Engineer: The target is a bacterial organic solvent tolerance-like N-terminal domain-containing protein.

Target sequence: MKYMIKCARKHIKYRTYICFFIAIIACNSDSEFNSKPINQSIYDNEIFKPKINIFQDKYLVVSSNSNRLIKDDGKDAILIGNVVSDFFNEEGKHITTLYSDSAIVENISNNLKAFGNVTVVSDSGFTLKSNEILWNNQYKLITSEDSILLTDKLNNKIRGVGFESDMDLTNYKIFKFIGSFKESD

Starting minibinder: SEYDVKILSLLIIEENGNTYLYEYVKITDLETGEIKEYELTLKELKKDGKTHTSLVMTNLQTGEKEVIDEDSELFKEVKAYQDELLEKVKEQ

In silico complex, binder last:
């Protein structure tokens, strides 16, 4: 009880349970020599038909499904087979769906790297195709260093190498423009 | 000491009634500027009709792990936070 009151006076900016983290850290600092051996729950975690939800400040940012997942503690999550990743804004509105053969969710950052027949379909009417797409979780940007095909909402098709955009594909840059055309549907 | 605590990222994995929470936290000692980073792993596993829940805190700089007692306030708060987030997923 005494340490709880002391920890509650700490300058914590956010999160309802953050003061409890401070209490644990203070205790660990005081008792470092006396730390006990901890049960190491290290499994080779292959999970079938997983649902992965990535959060930022209580907001669901990404929800991914795949055929399989490999995730060990402290390691990147590897999504394998028919990966479908849904992206949401801070209001909980769906913005974009990303399809790929596989993906990696980076440990700590939660950046998402998508590989193989990557198709990004925004609710705004844009479609981006590439072999490889990176989604940056911190900046909420979709990027590629590979060849891309962008189809805008007027069905104009733009080919290039290198790409950066917001999540809904409406504010974009193509680094090396190759050509544009409009195909008959 | 005074501390700044930030949640860097959080993901929840769901499979066949099991849940796995991975939460990454950065803690800065405001007096010394020292930074410590931790991984919180909450696993709720269903086996033989029973639910087994564990919380492990890993210091990412040293690799040291601490099993957090299920009766602790931290365990209860992390569990409650997971439940809140999963409820938000259902609302979307």
């Amino acid at each position: 009880m005494k340490y709880m009151i002391k920890c509650a006076r700490k300058h914590i900016k956010y999160r309802t349970y953050i003061c409890f983290f401070i209490a644990i850290i203070a205790c660990n600092s005081d008792s470092e020599f006396n730390s006990k051996p901890i049960n190491q729950s290290i499994y080779d975690n292959e999970i079938f038909k997983p649902k992965i939800n990535i959060f930022q400040d209580k907001y669901l940012v990404v929800s991914s499904n795949s055929n399989r997942l490999i995730k060990d503690d402290g390691k990147d999550a590897i999504l394998i087979g028919n990966v479908v990743s849904d992206f949401f804004n801070e209001e909980g509105k769906h913005i974009t769906t990303l399809y790929s053969d596989s993906a990696i969710v980076e440990n700590i950052s939660n950046n998402l790297k998508a590989f193989g027949n990557v198709t990004v379909v925004s609710d705004s009417g844009f479609t981006l195709k590439s072999n490889e797409i990176l989604w940056n979780n911190q900046y909420k940007l979709i990027t590629s260093e590979d060849s891309i095909l962008l189809t805008d909402k007027l069905n104009n098709k733009i080919r290039g190498v290198g790409f950066e955009s917001d999540m809904d594909l409406t504010n974009y840059k193509i680094f090396k423009f190759i050509g544009s055309f409009k195909e008959s549907d | 000491s005074e501390y700044d605590v930030k949640i860097l990222s959080l993901l929840i994995i769901e499979e066949n009634g099991n849940t796995y929470l991975y939460e990454y936290v950065k803690i800065t000692d405001l007096e010394t500027g020292e930074i410590k980073e931790y991984e919180l792993t909450l696993k709720e596993l269903k086996k033989d009709g029973k639910t087994h829940t564990s919380l492990v805190m890993t210091n990412l700089q040293t690799g040291e792990k601490e099993v957090i007692d299920e009766d602790s306030e931290l365990f209860k708060e992390v569990k409650a936070y997971q439940d809140e987030l999963l409820e938000k997923v259902k609302e979307q």

Analyst: All structures and binding effects here are computed, not measured.

Engineer: Is S9→Y predicted to improve binding, or is it a liability?

Analyst: A liability. In the binder's first strand, serine hydrogen-bonds to the backbone of target I108 and touches N110. Tyrosine reaches target Q56, N110 and N137 but forfeits that bond, suggesting a small polar side chain fits better.

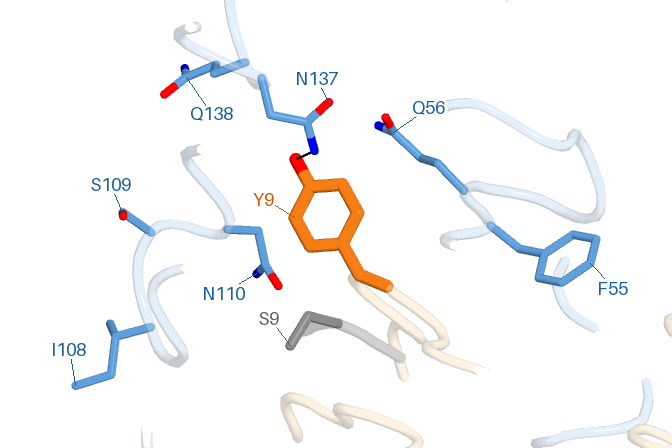
S9→Y near target Q56, I108, N110 and N137, with the old side chain gray, the new one orange and target residues blue. Only one of the repeated predictions is pictured each time, with dashes for its possible hydrogen bonds; the discussion ignores those that don't recur across predictions.

Engineer: Is I12→N predicted to beat the best design so far?

Analyst: No, it's a step backward. This first-strand position keeps its backbone pairing with target N53 and its contact with F55, and asparagine adds a hydrogen bond to N53. That probably can't replace a hydrophobic side chain against the aromatic ring.

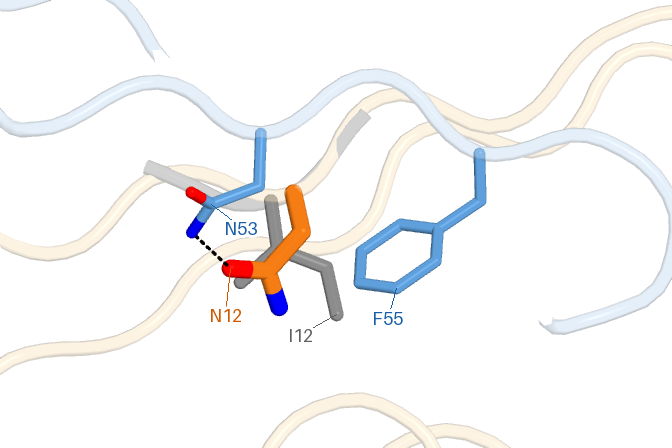
I12→N beside target N53 and F55.

Engineer: Tell me if L85→F compromises predicted binding.

Analyst: It does. Both side chains reach target F55 and K58 from the binder's helix, but binder Y81 loses K58 and binder S9 loses target N110. The larger ring may disturb the surrounding fit.

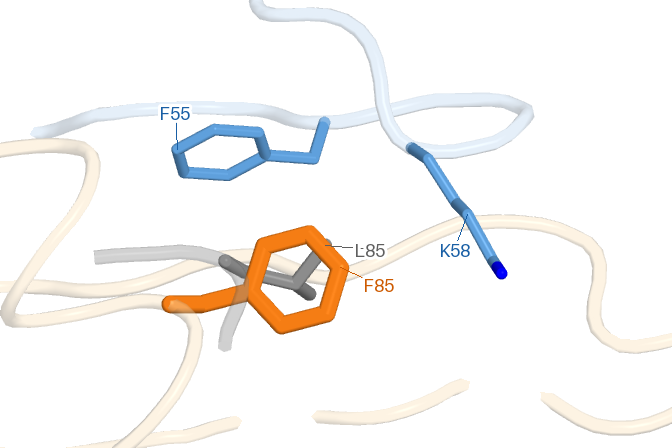
L85→F beside target F55 and K58.

Engineer: True or false: Y81→L is predicted to bind less tightly than the best design so far.

Analyst: False; it's roughly equal. The binder shifts, but leucine rests against target K58 as tyrosine does, so this helix position apparently needs no ring. We keep tyrosine.

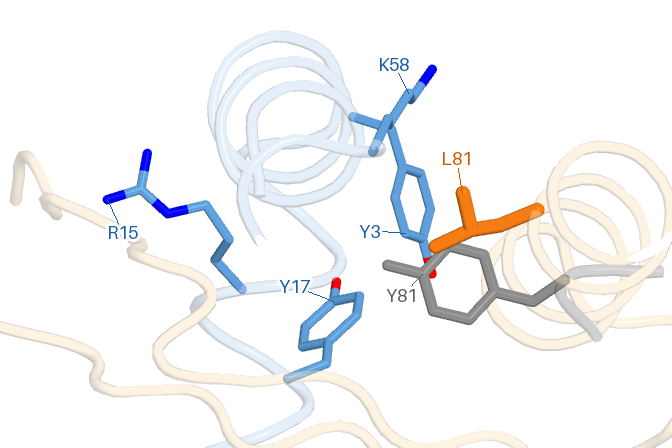
Y81→L with target R15, Y17 and K58.

Engineer: Does L10→I help or hurt in the predictions?

Analyst: Neither, so leucine stays. Both isomers pack against target F55 from the first strand and pair with its backbone. Binder E14 loses its hydrogen bond to target N53, as in the previous candidate, so that bond looks dispensable.

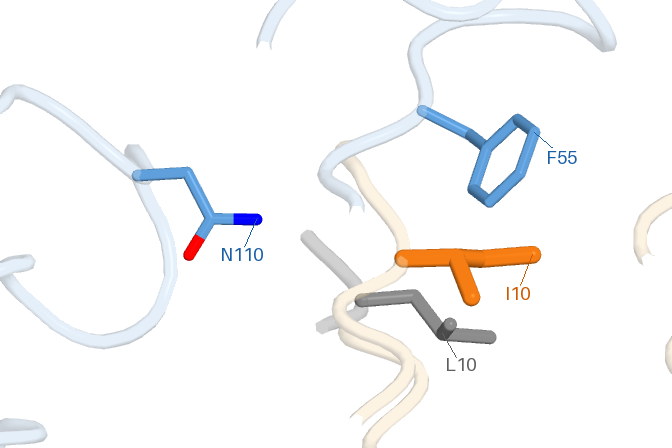
L10→I near target F55 and N110.

Engineer: Would I12→Y be a predicted improvement?

Analyst: No, a setback. Backbone pairing with target N53 survives, but the side chain leaves F55 for N53 and the binder repositions. With asparagine also worse, this site seems to prefer a compact hydrophobic residue.

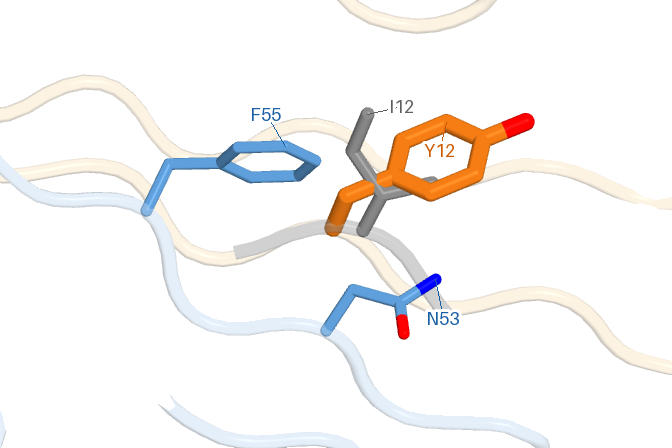
I12→Y beside target N53 and F55.

Engineer: Tell me whether V5→L/E23→W is expected to weaken binding.

Analyst: It is. First-strand valine packs against target I18 and I22, whereas leucine meets target I12 instead. Second-strand glutamate hydrogen-bonds to target Y17, while tryptophan finds no stable partner. Either change could be responsible.

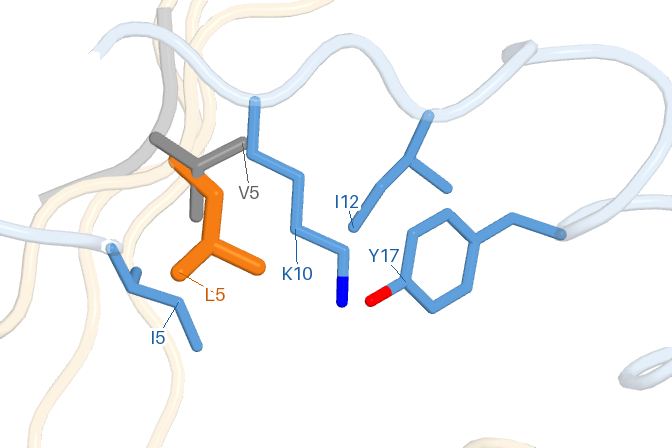
V5→L near target I5, K10, I12 and Y17, with the old binder overlaid on the new pose.

Engineer: True or false: E66→K loosens predicted binding.

Analyst: False; it tightens it, and this becomes the best design so far. Glutamate, in the fifth strand, has no lasting target contact, while lysine lies against target F33. Its long hydrocarbon stem may suit that hydrophobic surface, though binder L60 loses target I108.

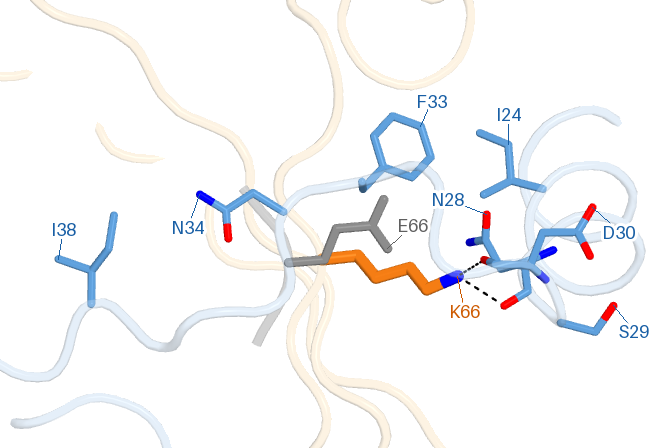
E66→K with target I24, D30 and F33.

Engineer: On top of E66→K, is L45→P/K46→A a predicted gain or a liability?

Analyst: A liability. Neither third-strand position holds the target before or after. Yet the binder moves, its Y22 loses a hydrogen bond to target D73, and its E39 approaches that like charge. Proline may distort the strand, but the mutations aren't tested separately.

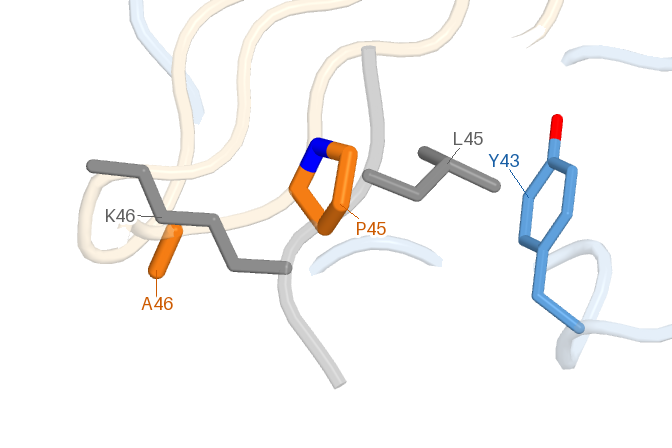
L45→P/K46→A near target Y43.

Engineer: Does the model put S54→T ahead of the best design so far?

Analyst: No, roughly level. Neither side chain engages the target from this fourth-strand position, which may be why the extra methyl matters little. Serine stays.

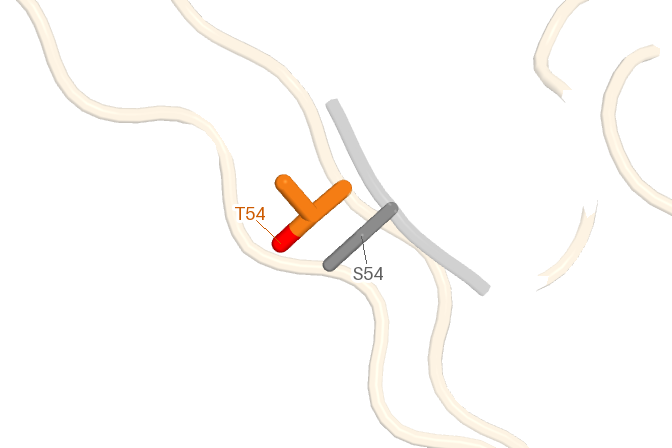
S54→T, with no target residue close enough to draw.

Engineer: Tell me if Y22→W harms predicted binding.

Analyst: Yes, it does. Second-strand tyrosine packs against target K71 and D73 and hydrogen-bonds to D73. Tryptophan keeps the bond and the K71 contact but loses the D73 packing. Binder E39 again approaches D73, so charge repulsion may contribute.

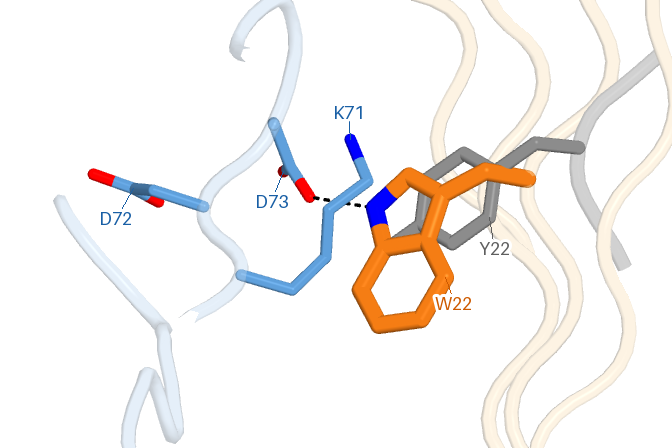
Y22→W beside target K71, D72 and D73.

Engineer: True or false: L40→V/T41→I is predicted to bind less tightly.

Analyst: False; more tightly, so both mutations join E66→K in the best design so far. In the third strand, valine preserves leucine's contact with target F21, and isoleucine packs against target D73, which threonine only grazes. The binder also resettles, bringing its I7 against target I18. Closer packing may explain the gain, but neither mutation can be credited alone.

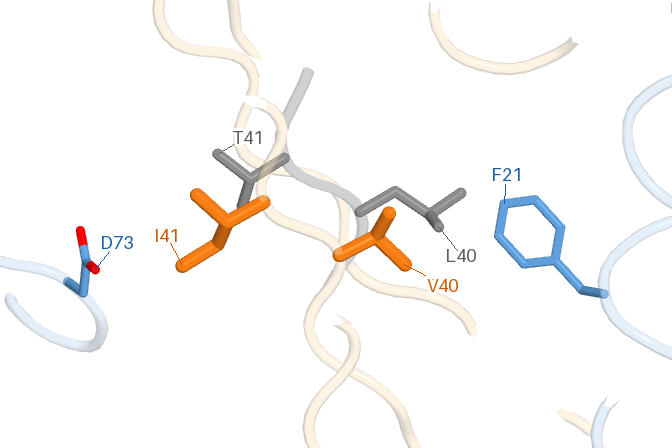
L40→V/T41→I beside target F21 and D73.

Engineer: Is V67→G expected to help or hurt?

Analyst: Neither. Fifth-strand valine rests on target P37, while glycine makes a backbone hydrogen bond with target S35 instead. The exchange seems to balance out, and valine stays.

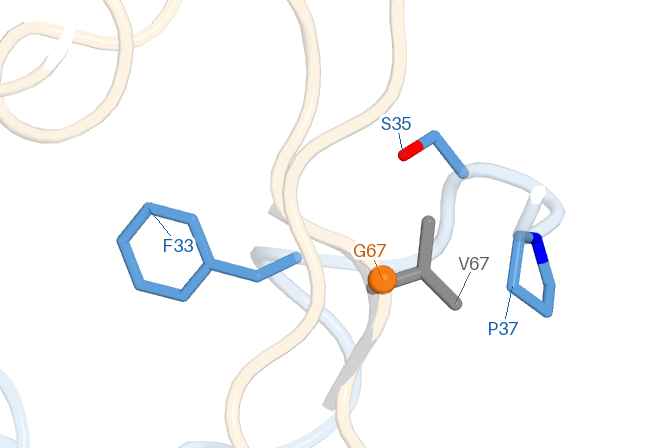
V67→G near target F33, S35 and P37.

Engineer: Would S54→T/K65→E be a predicted improvement?

Analyst: No, it's about equal and isn't kept. Binder S54 now touches target I38 and hydrogen-bonds to its backbone, whereas threonine only brushes Q40. At binder position 65, lysine has no stable contact and glutamate skims the target loop from N34 to I38. The lost bond has no evident net cost.

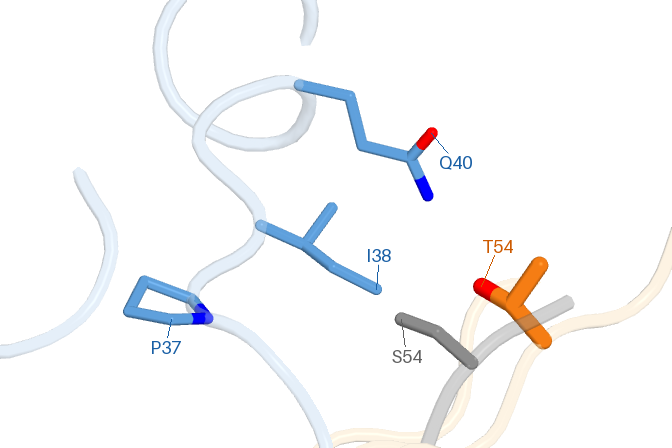
S54→T near target P37, I38 and Q40.

Engineer: Tell me if V25→I/H52→Y compromises predicted binding.

Analyst: No, it's intact but no better, so neither is adopted. Second-strand isoleucine packs against target F21 just as valine does. In the fourth strand, histidine and tyrosine both scarcely reach target I38.

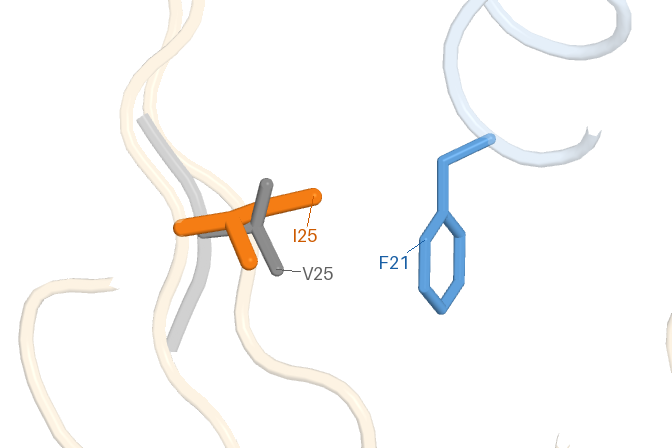
V25→I beside target F21.

Engineer: Which design is best overall?

Analyst: The one carrying L40→V/T41→I/E66→K. It is predicted to bind better than the start, with a confidently modelled interface.

Final sequence: SEYDVKILSLLIIEENGNTYLYEYVKITDLETGEIKEYEVILKELKKDGKTHTSLVMTNLQTGEKKVIDEDSELFKEVKAYQDELLEKVKEQ

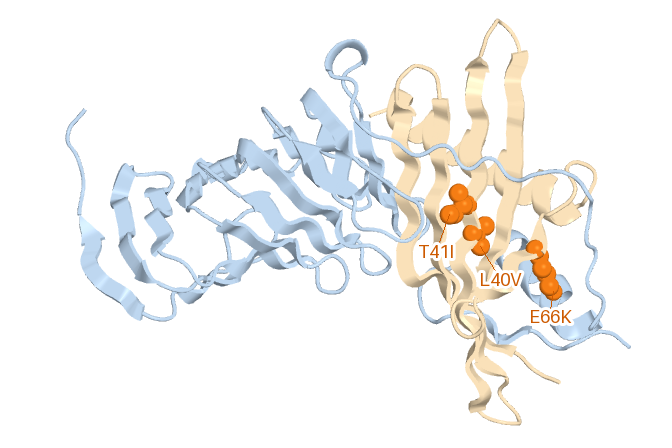
The final complex, with the target pale blue, the binder pale orange and the changed side chains as orange spheres.

Engineer: What does this target want from a binder?

Analyst: The predictions favor a strand that pairs binder L10, I12 and E14 with the backbones of target F55, N53 and K51. They favor small, polar serine at binder position 9, and aliphatic side chains at 10, 12 and 85 against target F55.

Target I18, F21, I22 and I24 take hydrophobic partners, including binder V5, V25, V40 and L74. Lysine is favored over glutamate at binder position 66, which meets target I24 rather than F33 in the final model. Binder E23 hydrogen-bonds to target Y17, while Y22, I41 and K43 meet target D73 with a hydrogen bond, packing and a salt bridge. Binder positions 10, 54, 67 and 81 tolerate the substitutions tried.

The predictions argue against aromatics at binder positions 9, 12 and 85, asparagine at 12, tryptophan at 22, and the pairs V5→L/E23→W and L45→P/K46→A. Pushing an acidic side chain toward target D73 also looks best avoided.